# Reshaping a nanobody against a ribbon-helix-helix protein

A glutamate projects from a helix of the target, a ribbon-helix-helix domain-containing protein from Pseudomonadota, with a second glutamate beside it and a histidine one turn away. This is where the nanobody sits in the model.

Target sequence: MCKLFTDADPALWASHTRSVRLEGVSTSVRLEGFFWGVLEEIGHRDGLGLSQLLSRLSREWVEAGRDPDNFASFLRVCCGRFHALQLAGEVPTQPQESLADLDAEGILARERQRHAASAGGHAEAASCSATR

Starting nanobody: EVQLVESGGGVVQPGGSLRLSCAASGFTLGDYSMEWVRQAPGKGPEWVSSIMATYYRTLYADSVKGRFTISRDNSKNTLYLQMNSLRPEDTALYYCARGPPPDSDTPSRGFDYSSQGTLVTVSS

Predicted starting complex, target first:
């Protein structure tokens, strides 16, 4: 089980830095290659290159009044939620299907409901990191 | 002067294998996301597989997962589709397409089409 994670391609962890504008200031964003690949797919679904997607998300982040220092964390969470929503059947797995056509309000409401339903329960799966 | 030329199609029996090639010219293939699309007789286009431009990520339609592998060789500026365990329903005209570059500041919608495609026929 541990080799499933540790022997994955090191390129997934290779960090890359890109510049984005946040509130008119050029800001460096450093993410691992895995996340840049996911973001590239997300953009591709709506006909956006990676630079265009980042510009759109950064504008929305600033307009929401969010802390520029948390933008990288926001991007990683977007990638994780993208896959979680695919597993939940809310986001199509095929990359030709646009994300812009999805019922965002309905999806968000169901996500909140699933999160609330699981808040009182838990399960611990066996893992390589347990009891070292 | 962007060109995409597909090759490697042919007639094969069920369970067989083929490798398709898409030779690119007029641009650096590694700078773009690339796709394979197929069109069966009398049907609309069906997305098969994609490879992202700069970061390690490949995607497959559910109908081909585990049987097909997309790859590229940047030294030859060529995209590949390895097709194993072929089935009659894989019979189609296969073509590659170029998507937007990840670092472009200029909007780029969708993907460029191939000019011809390569025919794959799976029959006994």
């Amino acid at each position: 089980m541990c080799k499933l994670f540790t022997d994955a391609d090191p390129a997934l962890w290779a960090s890359h830095t890109r510049s984005v504008r946040l509130e008119g200031v050029s800001t460096s964003v450093r993410l691992e290659g895995f996340f840049w690949g996911v973001l590239e797919e997300i953009g591709h679904r709506d006909g956006l290159g990676l630079s265009q997607l980042l510009s759109r998300l950064s504008r929305e982040w600033v307009e929401a009044g969010r802390d520029p220092d948390n933008f990288a964390s926001f991007l990683r969470v977007c990638c994780g939620r993208f896959h979680a929503l695919q597993l939940a059947g809310e986001v199509p797995t095929q990359p030709q299907e646009s994300l812009a056509d999805l019922d965002a309000e309905g999806i968000l409401a169901r996500e909140r409901q699933r999160h609330a339903a699981s808040a009182g329960g838990h399960a611990e799966a066996a893992s390589c990191s347990a009891t070292r | 002067e962007v060109q995409l030329v597909e090759s490697g199609g042919g007639v094969v029996q069920p369970g067989g294998s083929l490798r398709l090639s898409c030779a690119a010219s007029g641009f650096t293939l590694g700078d773009y996301s690339m796709e394979w699309v197929r069109q069966a007789p009398g049907k609309g286009p069906e997305w098969v597989s994609s490879i992202m431009a700069t970061y390690y990520r490949t995607l497959y339609a559910d109908s081909v997962k585990g049987r097909f592998t997309i790859s590229r060789d940047n030294s030859k500026n060529t995209l590949y589709l390895q097709m194993n365990s072929l089935r009659p329903e894989d019979t189609a005209l296969y073509y590659c397409a170029r998507g937007p570059p990840p670092d472009s500041d200029t909007p780029s919608r969708g993907f460029d089409y191939s000019s011809q495609g390569t025919l794959v026929t799976v029959s006994s």

Every structure and outcome here is a computational prediction, and no binding has been measured. Numbering runs sequentially along each chain and follows no antibody scheme.

Initially, binder M52 rests against the target glutamates, E40 and E41, while binder R57 forms a salt bridge with the latter. Binder E35 hydrogen-bonds to the target histidine, H44. Each step modifies the template, meaning the best design so far.

## Step 1: S33H + P102L

With S33H + P102L, the modelled interface improves. The small CDR1 serine only grazes target E40 and H44, whereas histidine reaches far enough to lie against H44 and hydrogen-bond to it. In CDR3, leucine gives up proline's backbone bonds to target L50 and S51 and touches G49 instead. The histidine plausibly supplies the gain, though neither substitution is tested alone. Both enter the template.

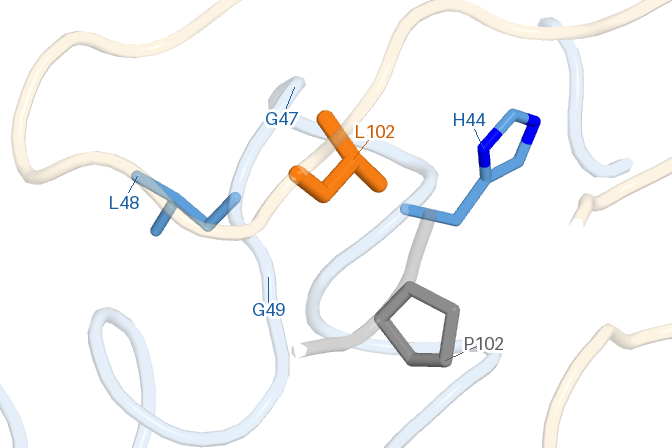
P102L near target H44, G47, L48 and G49, with the old binder laid onto the new pose, the old side chain gray, the new one orange and target residues blue. The close-ups each come from a single predicted structure, whose polar contacts are dashed; the text follows the consensus of the predictions, so the two can differ.

## Step 2: M52L + T54I

M52L + T54I is computed to be favorable. In CDR2, leucine keeps methionine's contacts with target E40 and E41 and adds H44. Isoleucine retains the backbone bond to target E40 and also presses against that residue. Glutamate has a nonpolar stem beneath its charge, and covering it may outweigh the hydrogen bond that binder H33 loses. Both substitutions are carried forward.

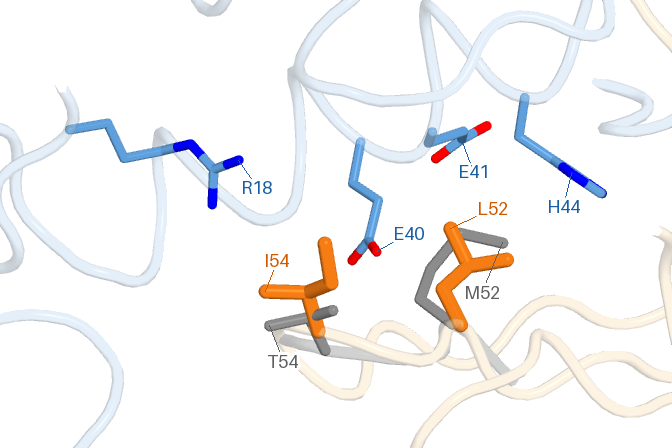
M52L + T54I beside target R18, E40, E41 and H44.

## Step 3: Y55F + P101S

Y55F + P101S scores below the template and is dropped. Binder Y55 lies against target H16, W36, G37 and L50, and phenylalanine, lacking the hydroxyl, keeps all but G37. Binder position 101 has no consistent contact either way, although removing proline could loosen CDR3.

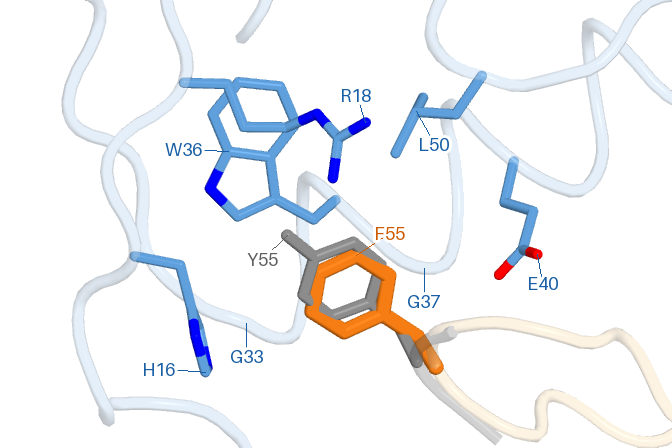
Y55F among target H16, W36, G37, E40 and L50.

## Step 4: A53I + T106E

A53I + T106E is predicted to diminish binding sharply. Isoleucine gains a backbone bond to target E40, but binder H33, L52 and Y55 lose their packing against target E40, H44 and H16, respectively. The branched side chain may be displacing its neighbors. Binder position 106 only brushes target Q52 before and after. The template stands.

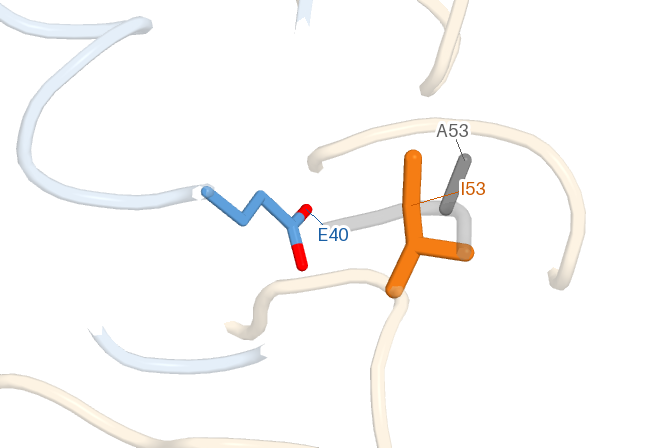
A53I next to target E40.

## Step 5: A53I + D105E

A53I + D105E scores far below the template and is set aside. The new glutamate makes a backbone bond to target Q52, which aspartate hardly reaches, yet binder H33, L52 and Y55 suffer the same losses as in step 4. That repetition points toward the shared A53I.

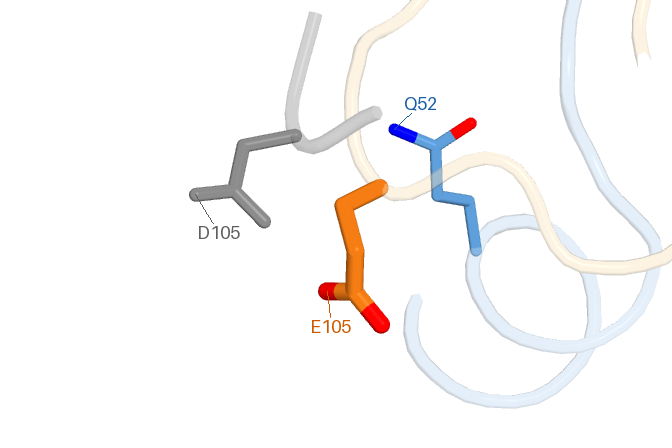
D105E next to target Q52.

## Step 6: H33A + Y55G

Under H33A + Y55G, the modelled interface deteriorates greatly. Alanine scarcely reaches target E40 and H44, and glycine keeps none of the tyrosine's contacts. The nanobody shifts, and CDR3 loses contacts with target L48, Q52 and Q96. Removing both rings together obscures the cost of each, and neither substitution is kept.

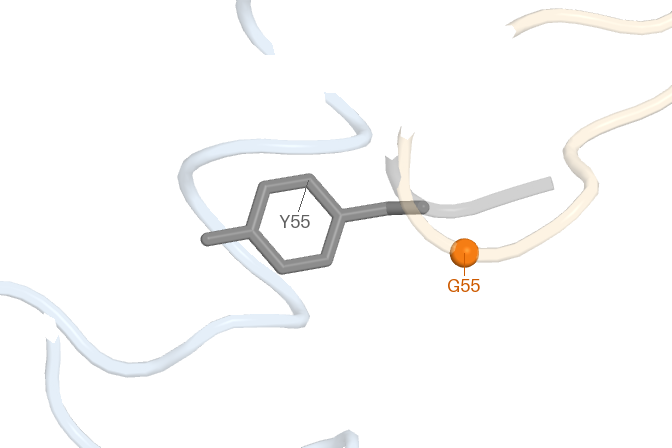
Y55G, with the old binder laid onto the new pose.

## Step 7: H33A + A53I

H33A + A53I is computed to be unfavorable. Alanine again forfeits histidine's packing, while isoleucine gains its backbone bond to target E40. The pose moves, taking binder Y55 away from target H16 and W36. A new hydrogen bond from binder S50 to target H44 may soften the loss, but the template stays.

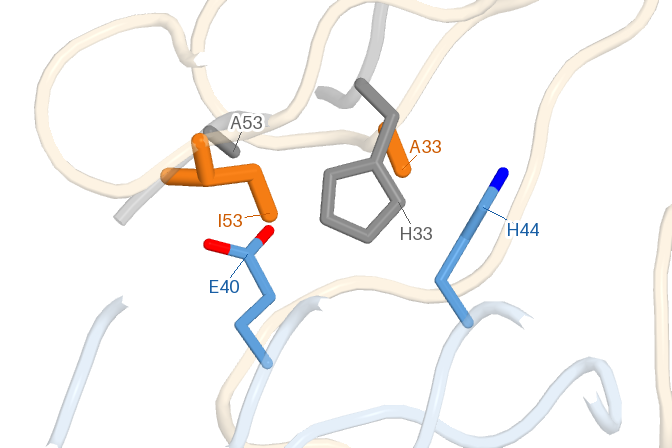
H33A + A53I beside target E40 and H44.

## Step 8: L52N + Y55K

L52N + Y55K is predicted to diminish binding severely and is discarded. The model finds no reliable placement for the nanobody, so new contacts cannot be read. Presumably a polar amide and a flexible, charged lysine are poor replacements for the leucine and tyrosine that cover the target helix.

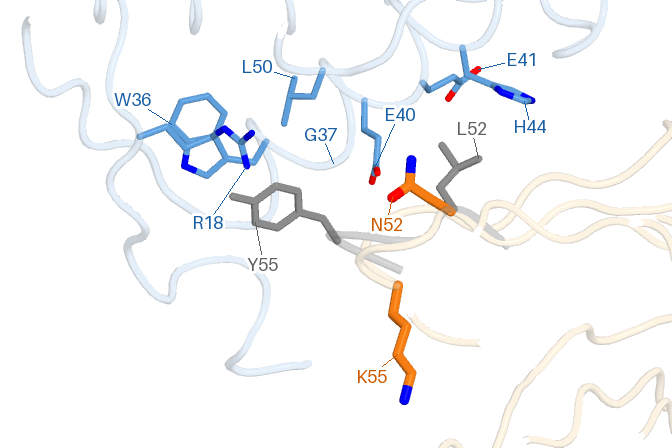
L52N + Y55K laid onto the earlier design's pose, near target W36, G37, E40, E41 and H44.

## Step 9: D105N + P107W

D105N + P107W scores far below the template, which is retained. Asparagine, like aspartate, only skims target Q52. Tryptophan keeps proline's contact with target L48 and adds G47. These contacts do not explain the drop, though CDR3 may depend on proline's rigidity or the lost negative charge.

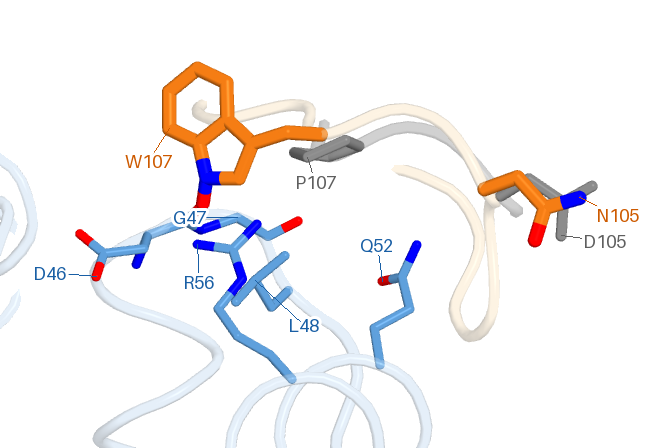
D105N + P107W near target D46, G47, L48, Q52 and R56.

## Step 10: L52Y + R109Q

L52Y + R109Q is computed to be strongly unfavorable, and no dependable pose emerges. Tyrosine may be too large for leucine's place against target E40, E41 and H44. Glutamine also replaces an arginine that touches target D46 and hydrogen-bonds to the backbone of R45 and Q96. Either substitution could be responsible, and both are dropped.

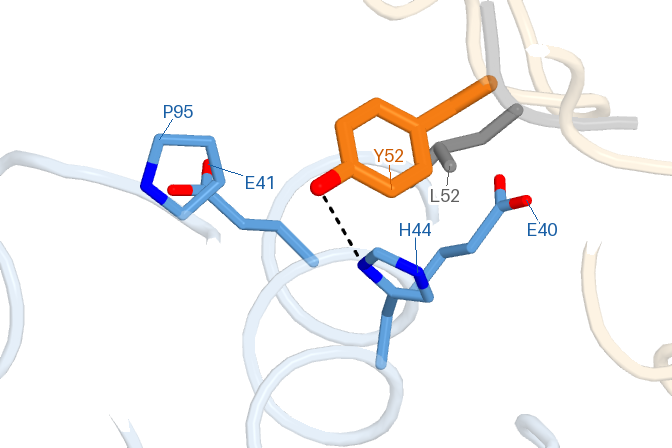
L52Y beside target E40, E41, H44 and P95.

## Step 11: Y55V + Y56L

The modelled interface deteriorates markedly with Y55V + Y56L, leaving the nanobody's position uncertain. In the template, binder Y56 has only a glancing contact with target E40, whereas Y55 is extensively engaged. Losing the latter ring is therefore the likelier cause. The template is unchanged.

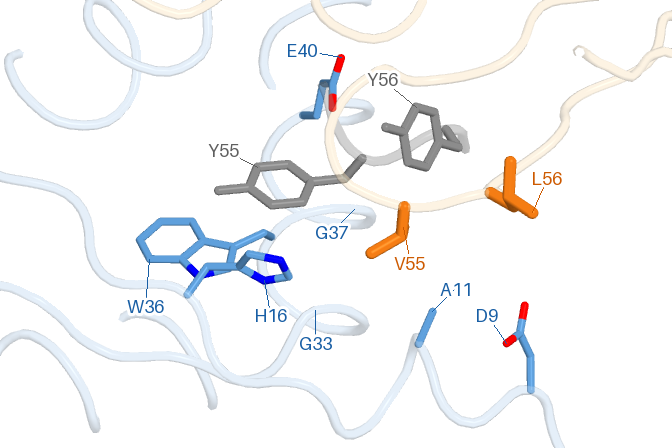
Y55V + Y56L near target H16, W36, G37 and E40.

## Step 12: I54L + D105E

I54L + D105E is predicted to boost binding. Leucine preserves the backbone bond and packing at target E40 and also reaches L50, perhaps because it branches farther from the backbone than isoleucine. Binder position 105 stays acidic and in marginal contact with target Q52. The visible gain is thus at binder position 54, and the pair becomes the new template.

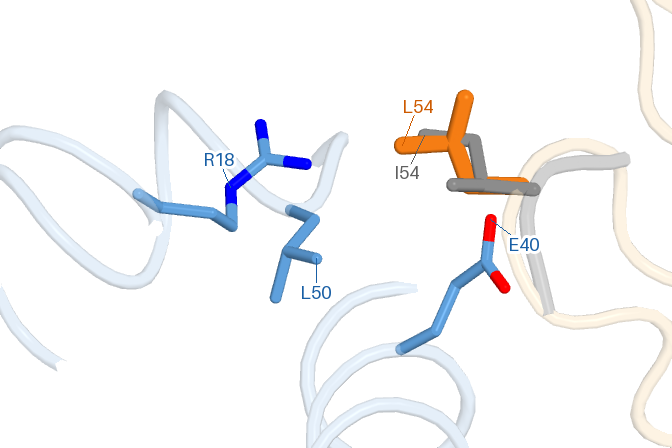
I54L beside target R18, E40 and L50.

## Step 13: H33Q + L54D

H33Q + L54D is computed to be highly unfavorable and is not kept. Aspartate still touches target L50 but puts a negative charge close to E40, where repulsion is likely. Glutamine hydrogen-bonds to target H44 without reproducing histidine's packing. Binder R57 also loses its hydrogen bond to target H83 and its packing against E41.

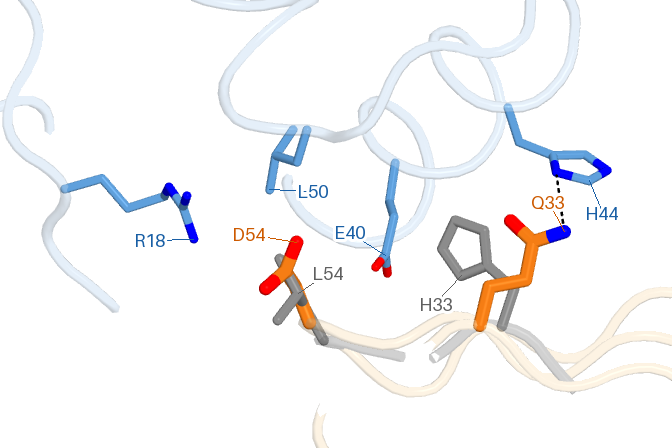
H33Q + L54D among target R18, E40, H44 and L50.

## Step 14: A53R + Y55F

A53R + Y55F scores far below the template and is discarded. Unlike alanine, arginine forms a salt bridge with target E40, but it also approaches the target's positive R18. Phenylalanine keeps target H16 while trading tyrosine's other contacts for A11 and G33, and binder L54 loses target L50. The salt bridge apparently cannot offset the nearby like charge and altered packing.

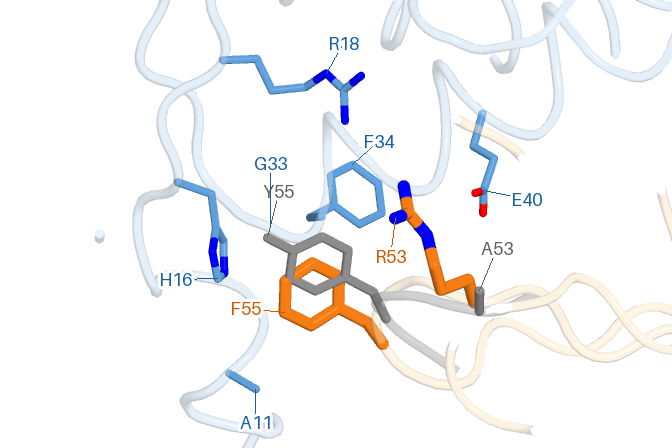
A53R + Y55F near target A11, H16, R18, G33 and E40, with the old binder laid onto the new pose.

## Step 15: A53I + S108V

With A53I + S108V, the modelled interface deteriorates steeply, so the template holds. Valine loses serine's backbone-to-backbone bond with target G47. Isoleucine again bonds through its backbone to target E40, while binder H33, L54 and Y55 lose packing against target E40, L50 and W36, respectively. Every variant that enlarges binder A53 fares worse, although each carries a second substitution.

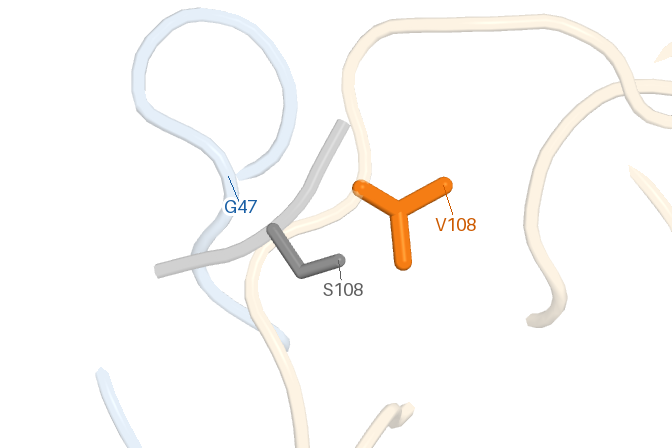
S108V next to target G47.

## The final design

The best design comes from step 12 and carries S33H + M52L + T54L + P102L + D105E. It scores far above the starting nanobody, and its interface is predicted with confidence.

Final sequence: EVQLVESGGGVVQPGGSLRLSCAASGFTLGDYHMEWVRQAPGKGPEWVSSILALYYRTLYADSVKGRFTISRDNSKNTLYLQMNSLRPEDTALYYCARGPPLDSETPSRGFDYSSQGTLVTVSS

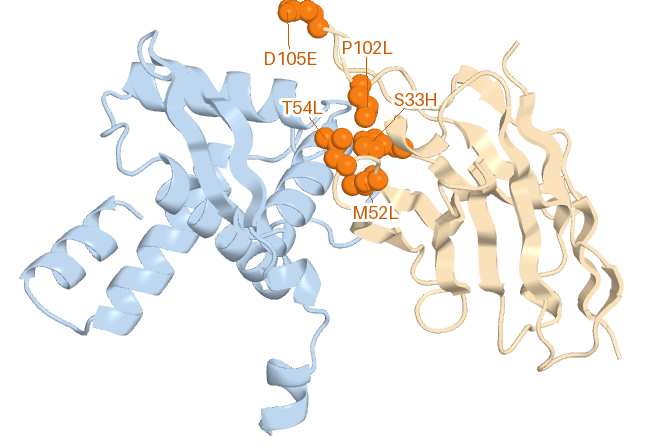
The whole final complex, with the target pale blue, the binder pale orange and side chains that differ from the start as orange spheres.

## What this target wants

The predictions favor close packing around target E40, E41 and H44, supplied by histidine at binder position 33 and leucines at 52 and 54. They also favor a small alanine at binder position 53 and a tyrosine at 55 that spans target H16, W36, G37 and L50. Binder R57, never varied, provides the salt bridge to target E41, while binder P107 and S108 hold the target loop at L48 and G47.

Because substitutions come in pairs, the cautions are inferences. On the binder, the predictions disfavor bulk at 53, negative charge at 54, asparagine or tyrosine at 52, and replacement of H33, Y55, P107, S108 or R109. In these models, an added hydrogen bond or salt bridge does not make up for disturbed packing along the target helix.